The nanobody in this study covers a mixed surface on a DUF433 domain-containing protein from Protofrankia. Helices supply acidic side chains and small polar ones, while neighboring loops add hydrophobic patches and exposed backbone. The structures are computed, and every binding effect is a model's estimate from the predicted interface, not a measurement.

Target sequence: MRFTRITVNPAQMGGVPCPRGLRIPVATVVGTIADRMAVGEITSELPELTAEDVREALLFAAEAVREQQLPLLAGA

Starting nanobody: QVQLVESGGGLVQAGGSLRLSCAASGFTSPVYRWAWYRQAPGKEREWVAAIRSSGGDTRYADSVKGRFTISRDNAKNTVYLQMNSLKPEDTAVYYCNVLARDRSGNAERYWGQGTQVTVSA

A model of the two together, with the target as the first chain:
Amino acid sequence: MRFTRITVNPAQMGGVPCPRGLRIPVATVVGTIADRMAVGEITSELPELTAEDVREALLFAAEAVREQQLPLLAGA
Amino acid sequence: QVQLVESGGGLVQAGGSLRLSCAASGFTSPVYRWAWYRQAPGKEREWVAAIRSSGGDTRYADSVKGRFTISRDNAKNTVYLQMNSLKPEDTAVYYCNVLARDRSGNAERYWGQGTQVTVSA
Repeated sequence: MRFTRITVNPAQMGGVPCPRGLRIPVATVVGTIADRMAVGEITSELPELTAEDVREALLFAAEAVREQQLPLLAGA
Repeated sequence: QVQLVESGGGLVQAGGSLRLSCAASGFTSPVYRWAWYRQAPGKEREWVAAIRSSGGDTRYADSVKGRFTISRDNAKNTVYLQMNSLKPEDTAVYYCNVLARDRSGNAERYWGQGTQVTVSA
């Protein structure tokens, strides 16, 4: 999937992905959804974001998780 | 860096009241959103209440609506949770959660350490 809105700049927070160079990491956008903020609440509190930015951030995170193995605590 | 410190927890009899506070420090801009969550032993953390920094809109979980009131003091960078008519099922660790910017202007989510509320029958 192509992400036309997500940017990576090594000079900005060590290159974490952000929508359109904003100082709002994709990880923060995903976290606000997990915190039960509605999209309209997110864009109201972070007015630089659009609903499209939020949508693309979620799609980007989903793709990144598919391509990455994360260490998990052993169930024992 | 950013710190959140909850206080005001304790032991109270059913029907009583407590007021929780969460003080924030280290932010370069106002907190955008304050929220309270709670976690009872053996249960998932659940959302309790939220207040937006702009407009002051408040929202409550159904289980606490009419009994709990969230408020904020922007000058002190502090959120409060007034808990009235407490019930034993309100027993939990209460956590503060904020959406704010760090010193470099990066938007981030922050959690406090929690404060214990115990409501005896």

Numbering is sequential along each chain. Changes are always in the nanobody, and the residues they contact belong to the target. Each variant is built on and compared with the baseline, the best design so far.

## Variant 1: positions 97 and 107

What do p.Asn97Phe and p.Ala107Glu do in the CDR3 loop?

Prediction: The variant ranks far lower, with no reliable pose. Asn97 only grazes Asp35, but Ala107 lies against Ile24 and hydrogen-bonds through its backbone to Arg23 and Thr28. A charge may suit that close fit poorly, though the bulky phenylalanine could also be responsible.

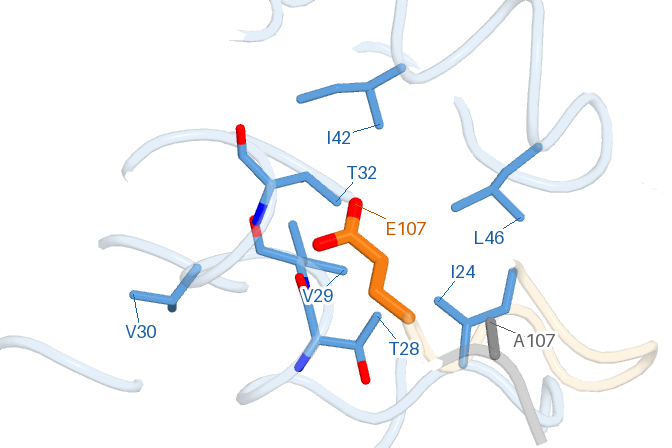
Overlaid on the baseline pose, p.Ala107Glu appears near target Ile24, Thr28 and Leu46, with the old side chain gray, the new orange and the target blue. Each close-up shows one of several predicted models, with close polar atoms joined by dashes; a bond that most other predictions lack is treated as absent in the text.

## Variant 2: position 109

How does p.Arg109Ile in CDR3 fare?

Prediction: The ranking is essentially unchanged, so the baseline stays. Arginine forms a salt bridge with Asp35 and a hydrogen bond to the Gly31 backbone. Isoleucine gives these up but still rests on Gly31 and Thr32, suggesting that nonpolar contact with this helix can compensate.

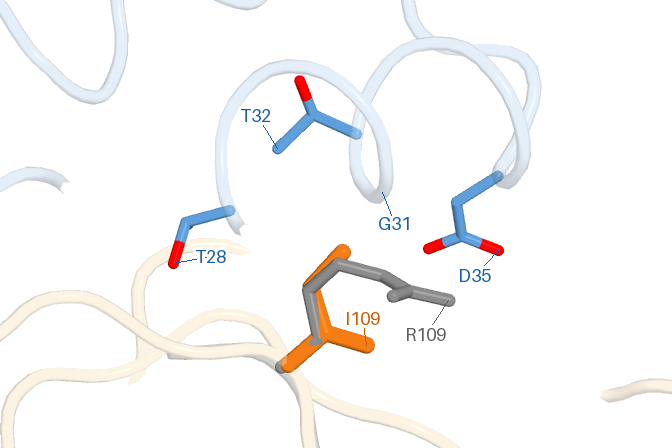
The p.Arg109Ile change is shown with target Gly31, Thr32 and Asp35.

## Variant 3: positions 32 and 107

What follows from p.Tyr32Asn in CDR1 with p.Ala107Val?

Prediction: The pair is predicted to boost binding and becomes the baseline. Tyr32 lies against Glu45 and Leu46, whereas asparagine hydrogen-bonds to the Glu45 backbone. Valine keeps alanine's contacts and also reaches Leu46, plausibly filling hydrophobic space. Nanobody Arg109 loses its packing on Asp35. Either change could supply the gain.

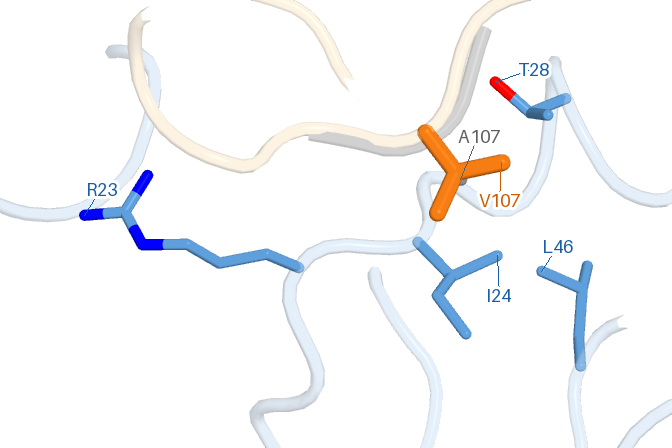
Target Arg23, Ile24, Thr28 and Leu46 surround p.Ala107Val.

## Variant 4: positions 59 and 107

What happens with p.Arg59Tyr in CDR2 and p.Val107Ile?

Prediction: This combination ranks lower. Arg59's salt bridge to Glu41 disappears, and tyrosine finds no lasting partner. Isoleucine keeps valine's contacts and adds packing on Thr28. The lost charge pair is a plausible cause, but crowding at 107 remains possible.

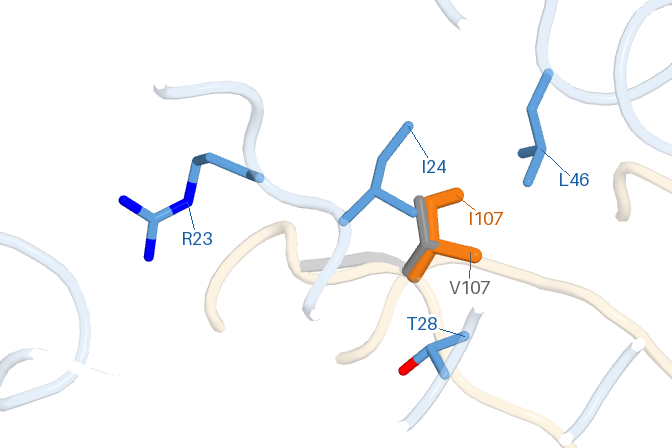
The p.Val107Ile change appears beside target Ile24, Thr28 and Leu46.

## Variant 5: positions 32 and 33

How does CDR1 respond to p.Asn32Asp and p.Arg33Trp?

Prediction: The ranking drops sharply, and the model cannot settle on a pose. In the baseline, Asn32 bonds to the Glu45 backbone, while Arg33 leans on Met37 and pairs with Glu41. Adding a negative charge while removing a positive one probably suits this acidic patch badly.

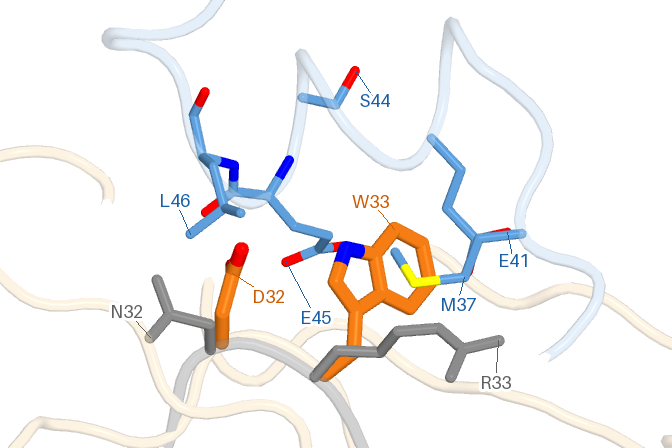
Overlaid on the baseline pose, p.Asn32Asp and p.Arg33Trp appear with target Met37, Glu41 and Glu45.

## Variant 6: positions 33 and 99

What is the effect of p.Arg33Tyr with p.Leu99Tyr in CDR3?

Prediction: They are expected to diminish binding greatly, leaving the placement uncertain. Tyrosine cannot reproduce Arg33's salt bridge with Glu41. Leu99 nestles against Thr32, Met37 and Leu46, where a larger ring with a hydroxyl may not fit.

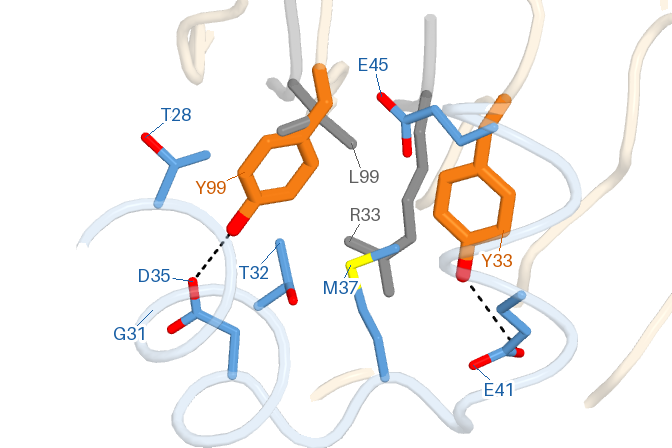
Target Thr32, Met37 and Glu41 are drawn with p.Arg33Tyr and p.Leu99Tyr.

## Variant 7: position 106

What does p.Asn106Trp do in CDR3?

Prediction: It ranks higher and is carried forward. Asparagine touches Met13 and hydrogen-bonds to Arg23. Tryptophan trades that bond for packing across Gln12, Met13, Cys18, Arg23 and Pro25, and nanobody Ser104 gains a backbone hydrogen bond to Arg23. The broad ring seems well matched to this loop surface, and here the gain belongs to a single change.

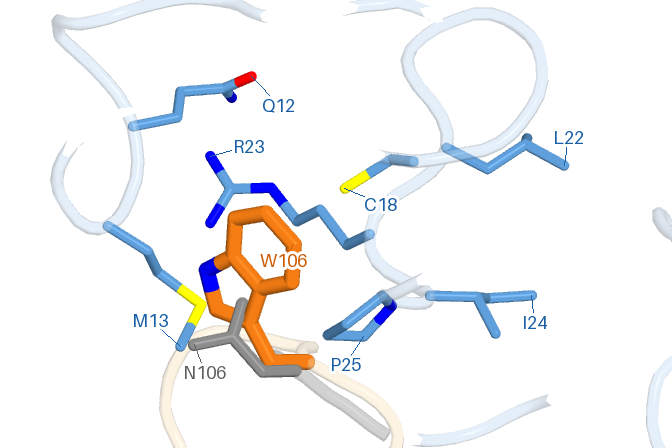
The p.Asn106Trp change is shown among target Gln12, Met13, Cys18, Arg23 and Pro25.

## Variant 8: positions 106 and 107

How do p.Trp106Arg and p.Val107Ile compare with the baseline?

Prediction: Together they are predicted to diminish binding. Arginine retains Met13 and Pro25 but loses tryptophan's packing on Gln12, Cys18 and Arg23. Isoleucine again adds Thr28. Reduced coverage of the loops is a likely explanation, although the changes are not separated.

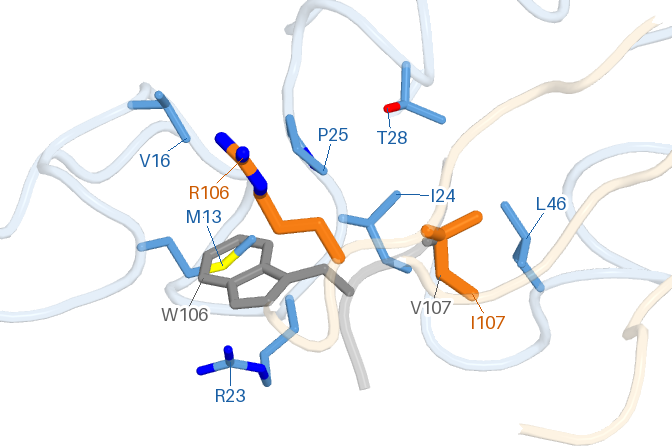
Target Met13, Ile24, Pro25 and Thr28 accompany p.Trp106Arg and p.Val107Ile.

## Variant 9: position 109

What comes of p.Arg109Lys?

Prediction: The variant ranks lower. Lysine keeps the Asp35 salt bridge and Gly31 packing, but loses Thr28, Thr32 and the bond to the Gly31 backbone. Nanobody framework residue Tyr37 also loses its bond to the Asp35 backbone. Since isoleucine was tolerated earlier, fit against the helix may matter more than charge.

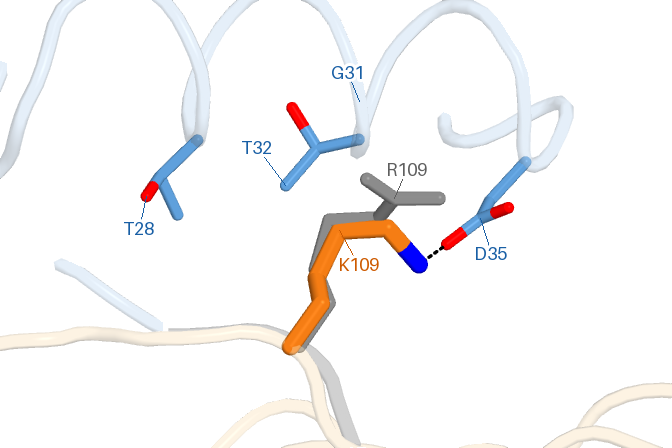
The p.Arg109Lys change appears with target Thr28, Gly31, Thr32 and Asp35.

## Variant 10: positions 99 and 104

What about p.Leu99Phe with p.Ser104Ala, both in CDR3?

Prediction: Modelled binding is diminished. Phenylalanine keeps leucine's partners and adds Glu45, while alanine preserves serine's backbone bond to Arg23. The contacts do not explain the decline.

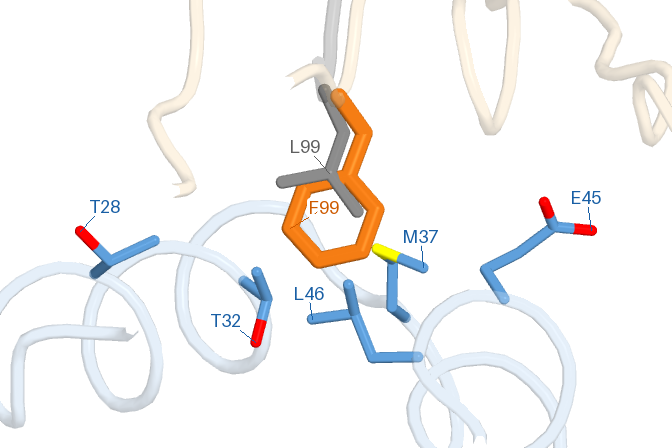
Target Thr32, Met37, Glu45 and Leu46 frame p.Leu99Phe.

## Variant 11: positions 99 and 104

And what about p.Leu99Trp with p.Ser104Trp?

Prediction: This pair ranks much lower and yields no dependable pose. Tryptophan may overfill leucine's place among Thr32, Met37 and Leu46, or disturb the loop where Ser104 bonds to Arg23. Every aromatic tried at 99 accompanies a decline, though always alongside another change.

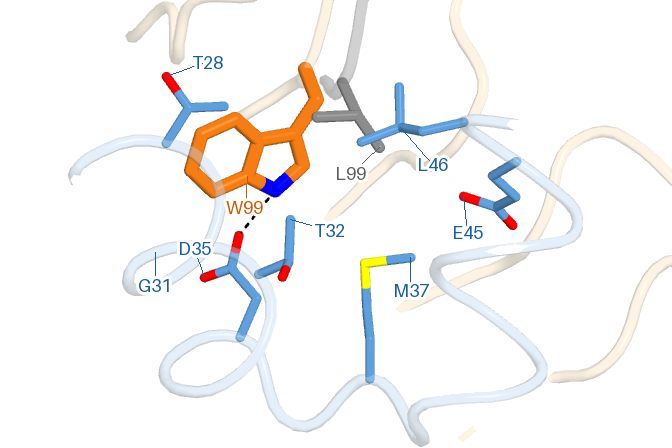
The p.Leu99Trp change is drawn with target Thr32, Met37 and Leu46.

## Variant 12: positions 97 and 106

Where do p.Asn97Arg and p.Trp106Gln leave the design?

Prediction: It ranks lower, and its pose shifts. Arg97, replacing a residue that only brushes Asp35, forms a salt bridge with Glu45. Glutamine bonds to the Met13 backbone but packs only on Met13 and Pro25. Nanobody Asn32 loses its Glu45 bond, and nanobody Arg33 moves from Met37 and Glu41 to Glu45, Leu46 and Glu48. The new polar contacts apparently cannot offset the losses.

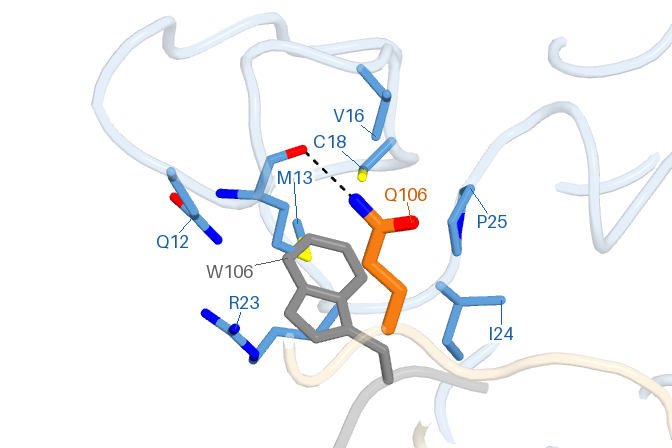
Target Gln12, Met13, Cys18 and Pro25 are shown around p.Trp106Gln.

## Variant 13: position 99

What does p.Leu99Ile do alone?

Prediction: The ranking holds about level, and leucine stays. Isoleucine loses Thr32 but keeps Met37 and Leu46, suggesting that an aliphatic side chain of this size is sufficient.

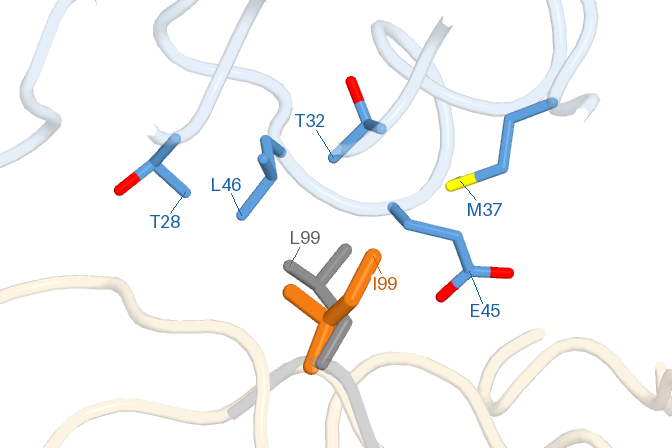
The p.Leu99Ile change appears beside target Thr32, Met37 and Leu46.

## Variant 14: positions 97 and 109

How does p.Asn97Asp combine with p.Arg109Lys?

Prediction: The combination is expected to diminish binding. Aspartate puts a negative charge close to Asp35, where neutral asparagine probably avoids repulsion. Lysine keeps the salt bridge but lacks arginine's Thr28 packing and Gly31 hydrogen bond. Because lysine already ranks lower alone, aspartate's share is unclear.

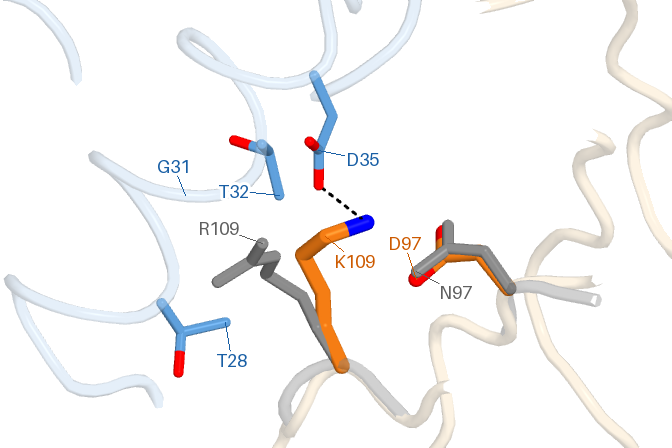
Target Gly31, Thr32 and Asp35 are drawn with p.Asn97Asp and p.Arg109Lys.

## Variant 15: positions 100 and 108

What happens with p.Ala100Gly and p.Glu108Lys in CDR3?

Prediction: The variant ranks higher and becomes the baseline. Neither residue at 100 makes steady target contact. Glu108 hydrogen-bonds to Thr28, whereas lysine lies against Met13.

Elsewhere in the nanobody, Ser54 gains a bond to Glu45 and Arg59 one to the Arg36 backbone. Tyr37 switches its bond from Asp35's backbone to its side chain and stops packing there, and Arg109 leaves Thr28. Added loop flexibility or a charge better suited to the acidic site could explain the gain.

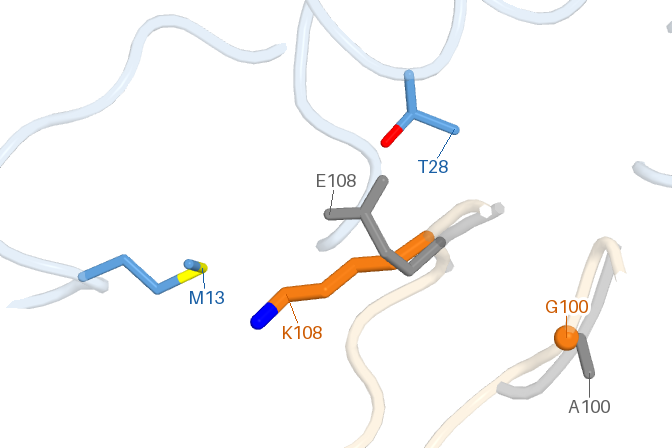
The p.Ala100Gly and p.Glu108Lys changes are shown with target Met13 and Thr28.

## Variant 16: positions 105 and 107

What results from p.Gly105Val and p.Val107Gly in CDR3?

Prediction: The ranking falls steeply, with no trustworthy pose. Gly105 only skims Arg23, but valine could restrict the loop's shape. Glycine at 107 removes the side chain that meets Ile24 and Leu46, and may loosen the backbone bonds there.

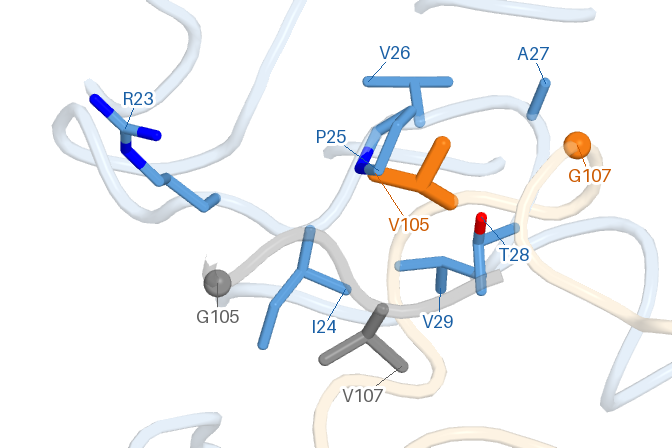
Overlaid on the baseline pose, p.Gly105Val and p.Val107Gly appear near target Arg23, Ile24 and Thr28.

## What this target favors

The best design is variant 15, carrying p.Tyr32Asn, p.Ala100Gly, p.Asn106Trp, p.Ala107Val and p.Glu108Lys. It ranks far higher than the starting nanobody, and its predicted interface is moderately confident.

Final nanobody: QVQLVESGGGLVQAGGSLRLSCAASGFTSPVNRWAWYRQAPGKEREWVAAIRSSGGDTRYADSVKGRFTISRDNAKNTVYLQMNSLKPEDTAVYYCNVLGRDRSGWVKRYWGQGTQVTVSA

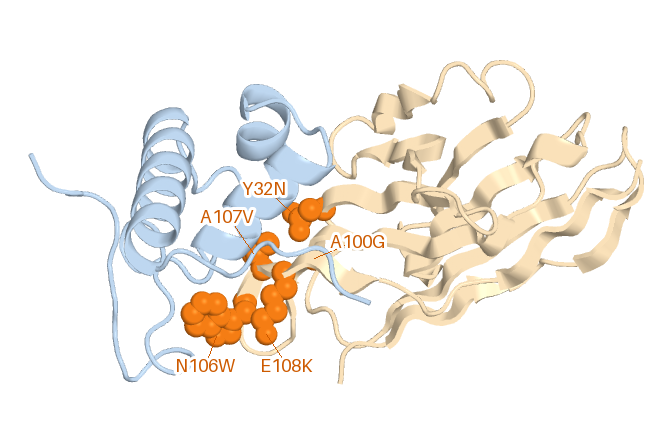
The final complex shows the target in pale blue, the nanobody in pale orange and the changed side chains as orange spheres.

The predictions favor a CDR3 that fits the target's hydrophobic patches closely. The clearest case is tryptophan at 106, spread over the loops around target Met13 and Pro25. Beside it, valine at 107 meets Ile24 and Leu46 while its backbone bonds to Arg23 and Thr28. Position 99 suits leucine or isoleucine against Met37.

Around this core, the favored design answers the target's acids with arginines: 52 with Glu45, 59 with Glu41, 101 with Glu48 and 109 with Asp35. Those at 52 and 101 are never varied, and at 109 isoleucine does about as well while lysine does worse. Arg33 stays against target Met37. Asn32 and the Gly100–Lys108 pair are favored too, though their individual contributions are unknown.

The predictions argue against replacing Trp106 with arginine or glutamine, placing aromatics at 33, 59 or 99, adding acids at 32, 97 or 107, and exchanging Val107 for glycine or isoleucine. These warnings come from paired changes, so they are less certain than the preference for tryptophan over asparagine at 106.